# Swapping side chains in a minibinder against SAS2460

The target is UPF0291 protein SAS2460 from Staphylococcus aureus.

Target sequence: MKILDRINELANKEKVQPLTVAEKQEQHALRQDYLSMIRGQVLTTFSTIKVVDPIGQDVTPDKVYDLRQQYGYIQN

Starting binder sequence: SLIEEIERNLDIFEDQITSPEAELQLIKIKKLFEQIYEQYKIVQEQVKTSGPSERSLKLTKRFNRLIVKFIDMLQ

This is the structural model for those sequences.
Amino acid sequence: MKILDRINELANKEKVQPLTVAEKQEQHALRQDYLSMIRGQVLTTFSTIKVVDPIGQDVTPDKVYDLRQQYGYIQN
Amino acid sequence: SLIEEIERNLDIFEDQITSPEAELQLIKIKKLFEQIYEQYKIVQEQVKTSGPSERSLKLTKRFNRLIVKFIDMLQ
């Protein structure tokens, strides 16, 4: 994960000296990109679930079915 | 299980993040995911203890609302 390498590099630099404005903007963007990747991984996982109520009926939310079209086909 | 896999990935990410801003966003994600898991356990325990019931169906509806809320937060 090259994005994590750069995030860690900027964080380590910040421990010993202030980051420039450009570096802070890059740091923020990289962290948001990484959080977006984590969100995508979780959404992909949740696209694969099925919710069955205690009496045996499929009550999987429509949102999960929507996710299956967007994420589940590609990775799972 | 898928729940354990998600928890592992969130823990790995948390260990790699040193930014307060990114950490706060990760905490929100992790906290809501934990609420979903706890609600799942509540439903399973209610069904295990008392069998299928109107209460277990209501608890399942809450579980579904948490799932939708989580998906909306992540999108």
């Amino acid at each position: 994960m090259k994005i994590l390498d750069r995030i860690n590099e900027l964080a380590n630099k910040e421990k010993v000296q202030p980051l420039t404005v450009a570096e802070k903007q890059e740091q923020h963007a990289l962290r948001q990109d990484y959080l977006s990747m984590i969100r995508g991984q979780v959404l992909t996982t949740f696209s694969t679930i099925k919710v069955v109520d205690p009496i045996g009926q499929d009550v999987t939310p429509d949102k999960v079915y929507d996710l299956r079209q967007q994420y589940g086909y590609i990775q799972n | 299980s898928l729940i354990e896999e998600i928890e592992r990935n969130l823990d790995i990410f948390e260990d790699q993040i040193t930014s307060p801003e990114a950490e706060l966003q990760l905490i929100k994600i992790k906290k809501l995911f934990e609420q979903i898991y706890e609600q799942y356990k509540i439903v399973q325990e209610q069904v295990k203890t008392s069998g299928p019931s109107e209460r277990s169906l209501k608890l399942t509806k809450r579980f579904n609302r948490l799932i939708v809320k989580f998906i909306d937060m992540l999108q």

All structures and binding changes here are computed predictions, not measurements.

## Trial 1

What happens to binding with the binder swaps Gln16Phe/Ala22Lys/Ile71Leu?

Prediction: Binding decreases sharply against the starting design, which remains the parent until a trial beats it. Binder Gln16 originally hydrogen-bonds to target Asn8, and Ile71 rests against target Lys63 and Leu67. The variant cannot be placed reliably, so its contacts are unknown.

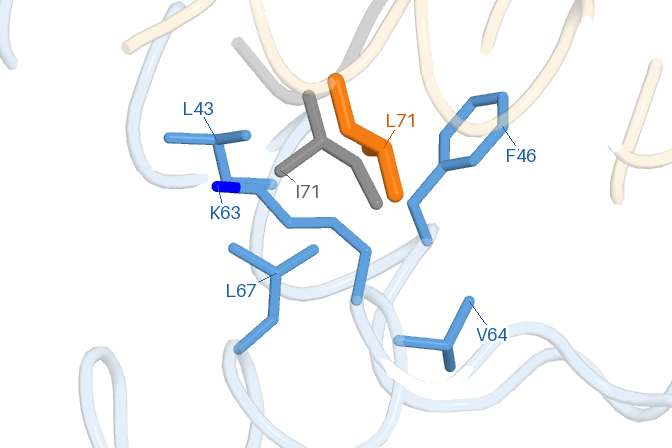
Ile71Leu (old side chain gray, new orange) beside target Leu43, Lys63 and Leu67 (blue). Here and below, any dashes link polar atoms that lie close in one sampled model; the text goes by what most predictions agree on, which may be fewer bonds.

## Trial 2

Does Phe13Leu/Gln16Thr/Pro52Phe tighten or loosen the modelled complex?

Prediction: It loosens greatly. The parent's Phe13, in helix 1, covers target Tyr34, Leu35 and Ile38. Leucine may fill that hydrophobic patch less well, but no dependable structure emerges to show it.

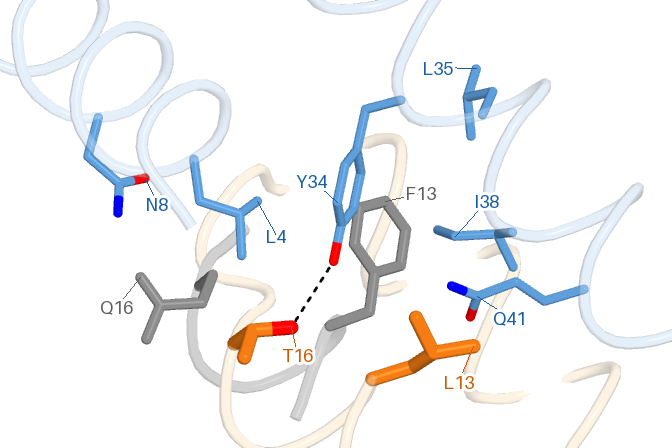
Phe13Leu/Gln16Thr near target Leu4, Asn8, Tyr34 and Ile38.

## Trial 3

Does binding rise after Leu10Ile/Ala22Asn/Met73Leu?

Prediction: No, it falls. In helix 2, Asn22 gains a hydrogen bond to target Gln32 that alanine cannot make. However, binder Ser19 loses its bond to target Arg31 and Phe13 leaves target Ile38, which may outweigh the gain.

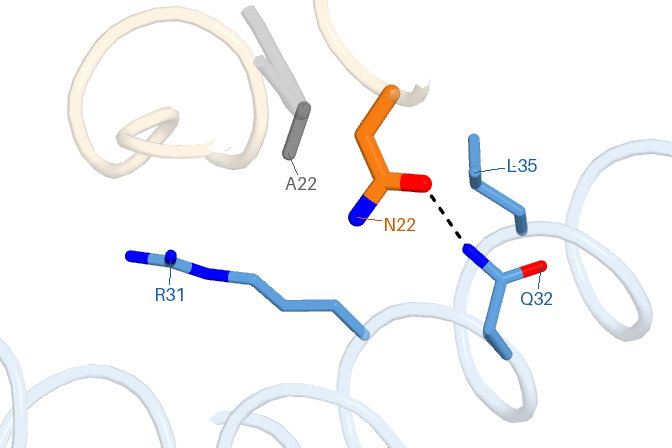
Ala22Asn beside target Arg31, Gln32 and Leu35.

## Trial 4

How does binding respond to Thr60Tyr/Ile71Tyr/Leu74Trp?

Prediction: Binding decreases steeply, with no trustworthy placement. All three helix 3 positions already touch the target, Leu74 meeting target Arg39, Val42 and Leu43. Large aromatic rings may overcrowd this face.

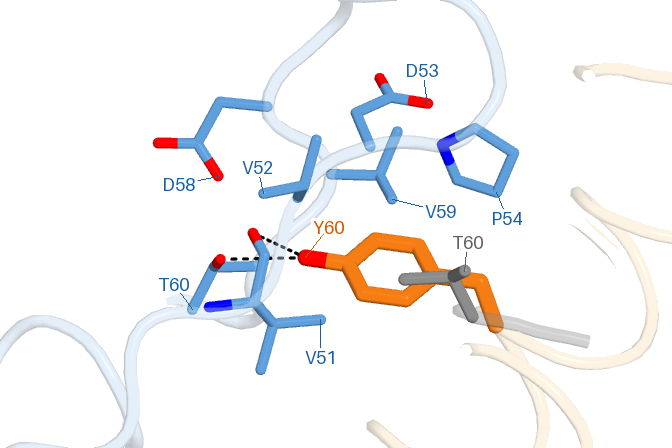
Thr60Tyr near target Asp53 and Val59, with the old binder overlaid on the new pose.

## Trial 5

Is the modelled complex tighter or looser with Thr18Asp/Ser19Asp/Ile42Lys?

Prediction: It is tighter, and this becomes the parent. In the binder's first loop, Asp19 turns serine's hydrogen bond with target Arg31 into a salt bridge. Where Thr18 only grazes the target, Asp18 hydrogen-bonds to target Asn12 and, through backbone, Asn8. Binder Lys42 makes no lasting contact, so the acidic pair is the likelier cause.

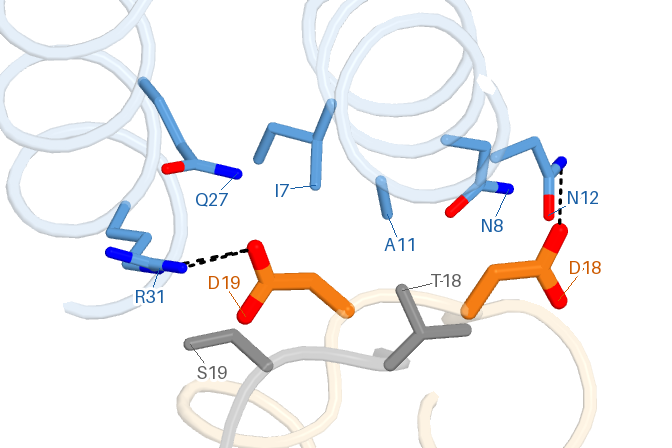
Thr18Asp/Ser19Asp with target Asn8, Asn12 and Arg31.

## Trial 6

Does Asp18Ser/Leu57Gln/Val68Thr raise binding?

Prediction: No, it stays flat. Binder Ser18 keeps the backbone bond with target Asn8 but drops target Asn12, while Gln57 gives up leucine's packing against the target's Asp53–Ile55 loop. New contacts, including binder Tyr40 with target Ile49, may compensate.

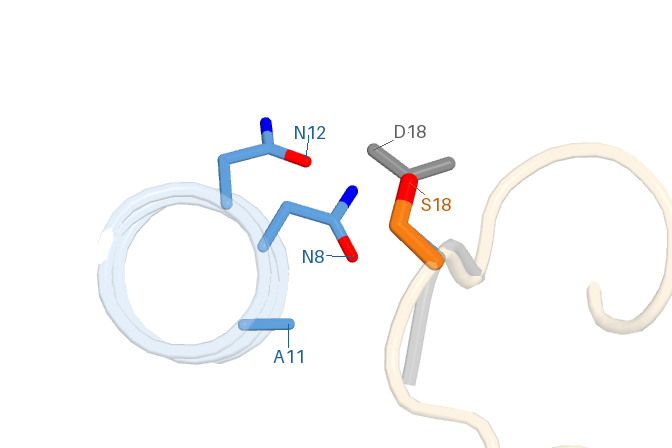
Asp18Ser beside target Asn8, Ala11 and Asn12.

## Trial 7

What does Gln25Asp/Leu26Pro/Gly51Ile do to binding?

Prediction: Binding decreases. Binder Asp25 loses glutamine's contact with target Leu35, and the binder shifts, taking Ile6 off target Thr45 and Phe46. Binder Pro26 still meets target Ile38, but lacks a backbone amide hydrogen and may distort helix 2.

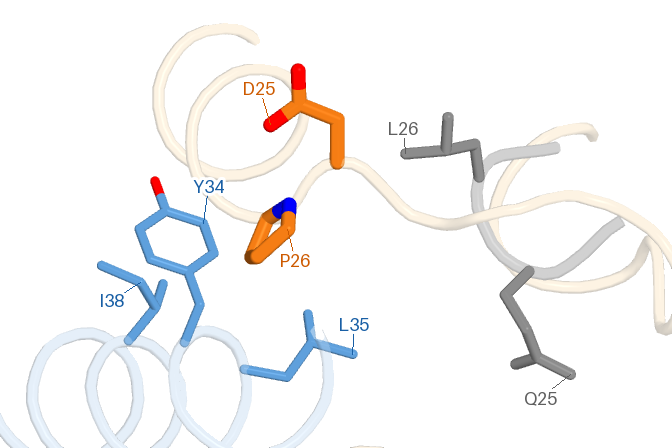
Gln25Asp/Leu26Pro near target Tyr34, Leu35 and Ile38, with the old binder overlaid on the new pose.

## Trial 8

Does Ile3Leu/Asp11Asn/Asp19Ser/Val47Lys tighten or loosen the complex?

Prediction: It loosens. Binder Ser19 offers target Arg31 a hydrogen bond in place of the salt bridge, and Lys47 loses valine's contact with target Pro54. Either loss could contribute.

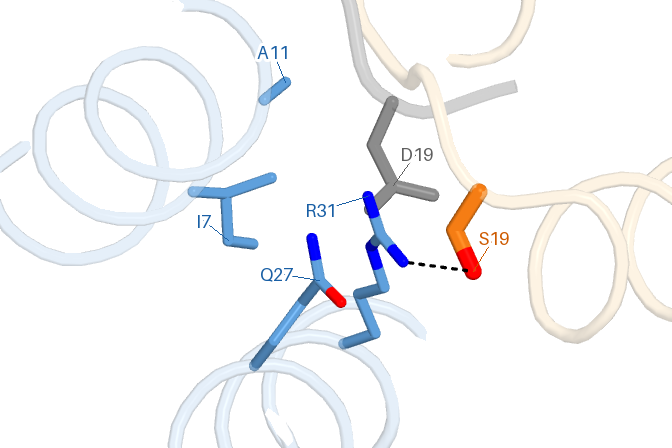
Asp19Ser near target Ile7 and Arg31.

## Trial 9

Does binding go up with Phe13Leu/Asp18Ser/Phe70Leu/Ile71Leu?

Prediction: No, it falls. In helix 3, Leu70 keeps target Phe46 but loses target Val42, and Leu71 lets go of target Leu43 and Leu67. Both positions remain hydrophobic, suggesting that shape matters too.

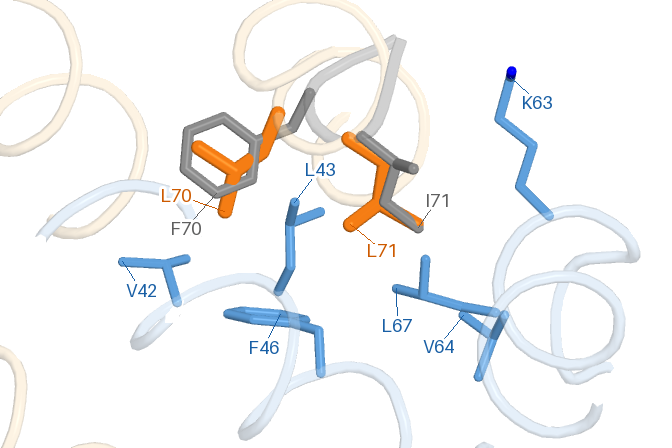
Phe70Leu/Ile71Leu among target Val42, Leu43, Phe46 and Leu67.

## Trial 10

What happens to binding after Asp18Ser/Asp19Ser/Phe70Leu/Ile71Leu?

Prediction: Binding decreases greatly, leaving no reliable structure. Unlike trial 9, this variant keeps binder Phe13 but removes the charge facing target Arg31. Disturbing that salt bridge and helix 3 together may explain the deeper drop.

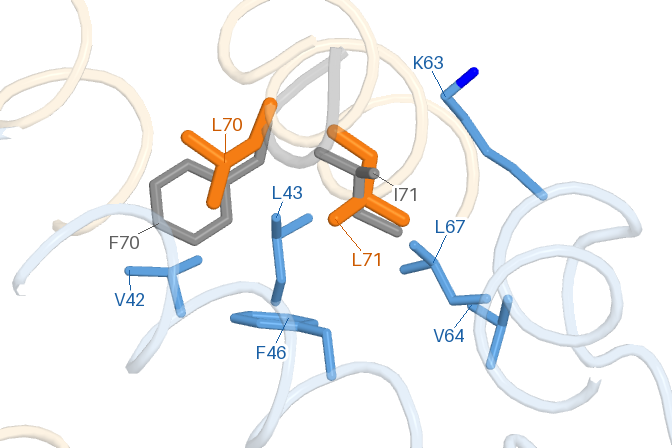
Phe70Leu/Ile71Leu with target Val42, Phe46, Lys63 and Val64.

## Trial 11

Does the complex tighten or loosen with Ile6Thr/Gln25Ala/Leu26Trp/Asp72Gln?

Prediction: It loosens slightly. Binder Thr6 hydrogen-bonds to target Thr45 but lacks isoleucine's contacts with target Val42 and Phe46. Neutral Gln72 forfeits the salt bridge to target Lys63. The new bond may partly offset these losses.

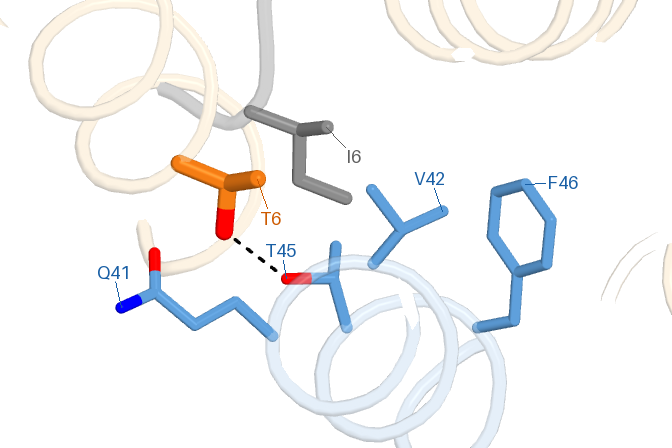
Ile6Thr beside target Val42, Thr45 and Phe46.

## Trial 12

Does binding rise after Gln25Asp/Leu57Met/Phe63Leu?

Prediction: No, it stays about level. Binder Met57 retains target Pro54 and Ile55, while the smaller Leu63 only brushes target Val51. The binder shifts, and a new salt bridge from its Glu23 to target Arg39 may balance the lost packing.

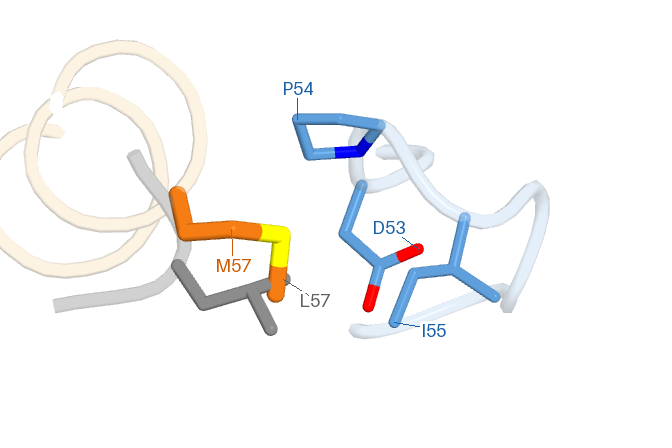
Leu57Met beside target Asp53, Pro54 and Ile55.

## Trial 13

How does Leu2Lys/Asn9Asp/Thr49Ile change binding?

Prediction: Binding increases, and all three swaps carry forward. In helix 1, the long Lys2 side chain keeps leucine's contact with target Thr45 and also reaches target Ile49. Binder Asp9 just grazes target Gln41, and binder Ile49 has no stable contact. These small changes explain the gain only partly.

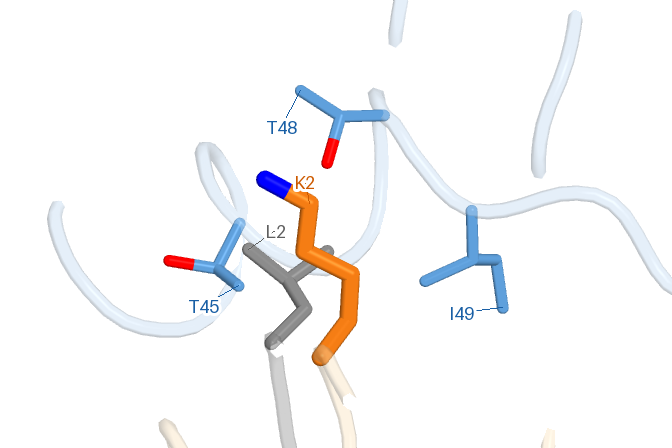
Leu2Lys near target Thr45, Thr48 and Ile49.

## Trial 14

Is the complex tighter or looser after Glu21Met/Thr60Trp/Ile71Met/Leu74Asp?

Prediction: It is far looser, with no credible placement. The parent's Leu74 nestles against target Val42 and Leu43, where burying aspartate's charge would probably be costly. The other swaps also alter contact residues and may share the blame.

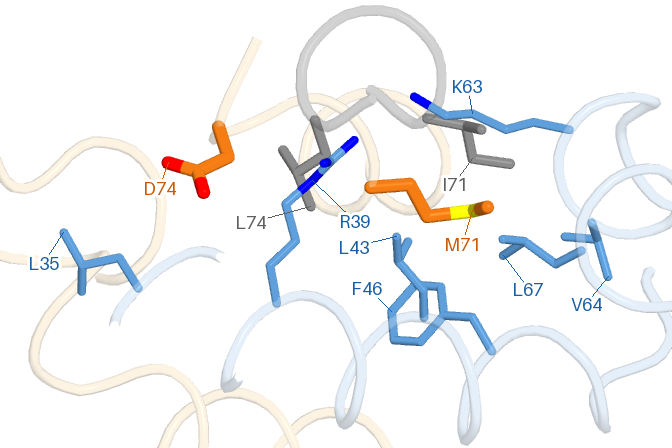
Ile71Met/Leu74Asp near target Arg39, Leu43 and Leu67.

## Trial 15

Does Gln16Phe/Ala22Leu/Leu57His/Asn64Trp strengthen binding?

Prediction: No, it falls sharply. Binder Trp64 spreads across target Val51, Val59 and Pro61 but loses asparagine's hydrogen bond to the target Val59 backbone. Binder Phe16 leaves target Leu4, and Lys2 loses its packing too. Added bulk may disturb the wider fit.

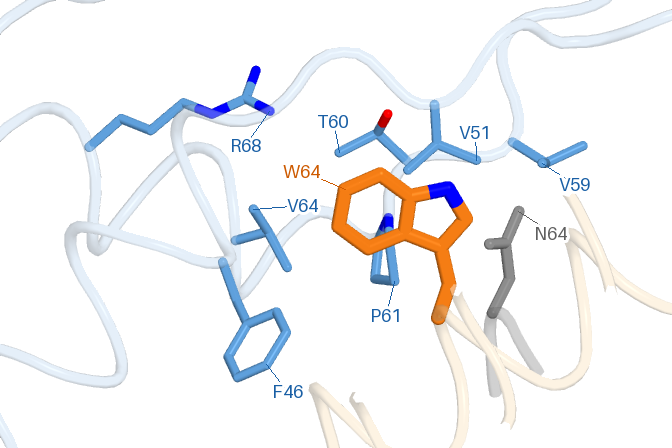
Asn64Trp among target Val51, Val59, Pro61 and Val64.

## Trial 16

What happens to binding with Gln25Ala/Phe33Leu/Pro52Leu?

Prediction: Binding decreases. Binder loop residue Leu52 adds target Ile55 to proline's contact with target Pro54, but Ala25 loses target Leu35. The binder also shifts, pulling Lys2 and Ile6 off target Thr45, which plausibly costs more than the loop gains.

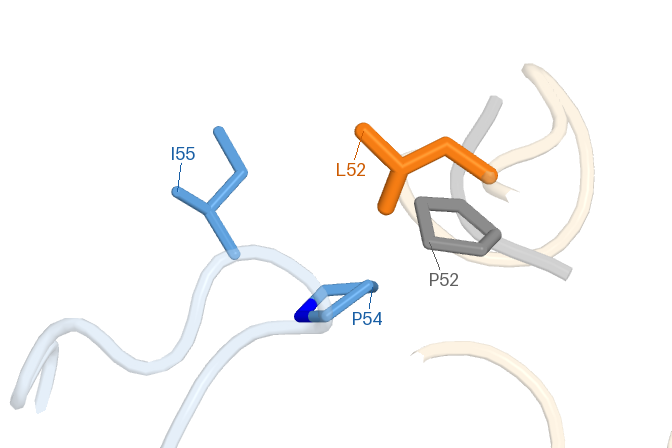
Pro52Leu beside target Pro54 and Ile55.

## Trial 17

Does Asp18Thr/Asp19Ser/Phe63Leu tighten or loosen the modelled complex?

Prediction: It loosens greatly. Binder Thr18 and Ser19 both touch target Arg31, but the salt bridge and the bonds to target Asn8 and Asn12 vanish. Since Phe63Leu is tolerated in trial 12's combination, the loop is the likelier cause.

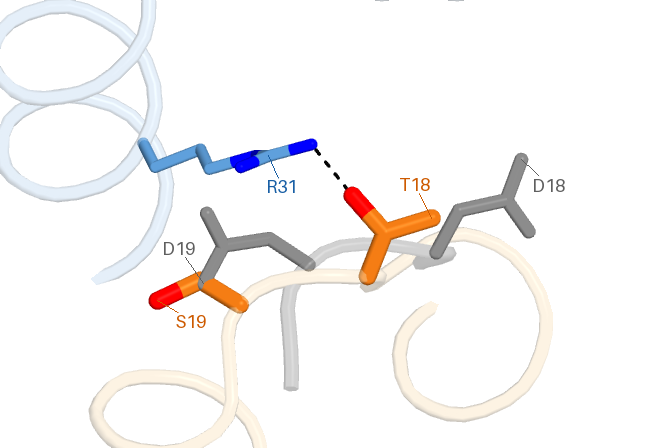
Asp18Thr/Asp19Ser near target Arg31, with the old binder overlaid on the new pose.

## Trial 18

Does binding rise with Ile3Leu/Gln25Glu/Glu34Asn/Ile36Val?

Prediction: Yes, it rises, giving a new parent. Binder Glu25 keeps glutamine's contact with target Leu35 and adds a salt bridge to target Arg39. The shorter aspartate does neither in trials 7 and 12, so reach probably matters alongside charge, though the swap is not isolated. Binder Leu3 still meets target Phe46, while Val36 now scarcely reaches it.

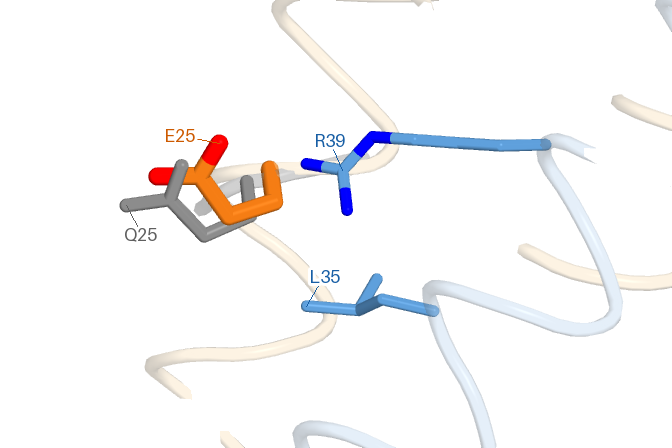
Gln25Glu beside target Leu35 and Arg39.

## Trial 19

What does Tyr40Lys/Val47Leu/Leu57Phe do to binding?

Prediction: Binding stays about the same, and the parent is kept. Binder Phe57 covers target Asp53, Pro54 and Ile55 as leucine does, and Leu47 still meets target Pro54. The larger side chains find no new partners.

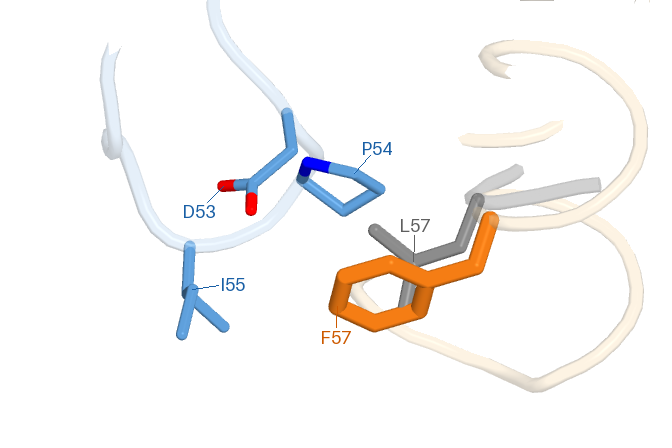
Leu57Phe beside target Asp53, Pro54 and Ile55.

## What does this target want from a binder?

The best design comes from trial 18 and is predicted to bind far better than the start. It carries Lys2, Leu3, Asp9, Asp18, Asp19, Glu25, Asn34, Val36, Lys42 and Ile49.

Final binder sequence: SKLEEIERDLDIFEDQIDDPEAELELIKIKKLFNQVYEQYKKVQEQVKISGPSERSLKLTKRFNRLIVKFIDMLQ

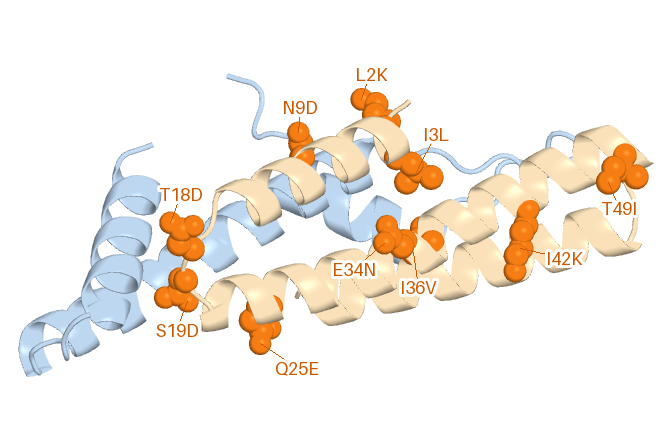
The final complex, with the target pale blue, the binder pale orange and side chains changed from the start as orange spheres.

The predictions favor acidic side chains in the binder's first loop and helix 2: Asp19 and Glu21 facing target Arg31, Glu25 reaching target Arg39, and Asp18 bonding to target Asn8 and Asn12.

They also favor closely fitted hydrophobic residues, with binder Ile6, Phe33, Phe70, Ile71 and Leu74 around target Val42, Leu43 and Phe46, and binder Phe13 on target Ile38. Nearby, binder Asn64 bonds to the target Val59 backbone, Asp72 pairs with target Lys63, and Lys2 spans target Thr45 to Ile49. Binder position 57 appears more forgiving.

Because swaps always come in groups, individual roles remain inferences. The predictions disfavor combinations that remove binder Asp19, replace Ile71, put bulky aromatics at 60, 64 or 74, add charge at 74, or place proline at 26.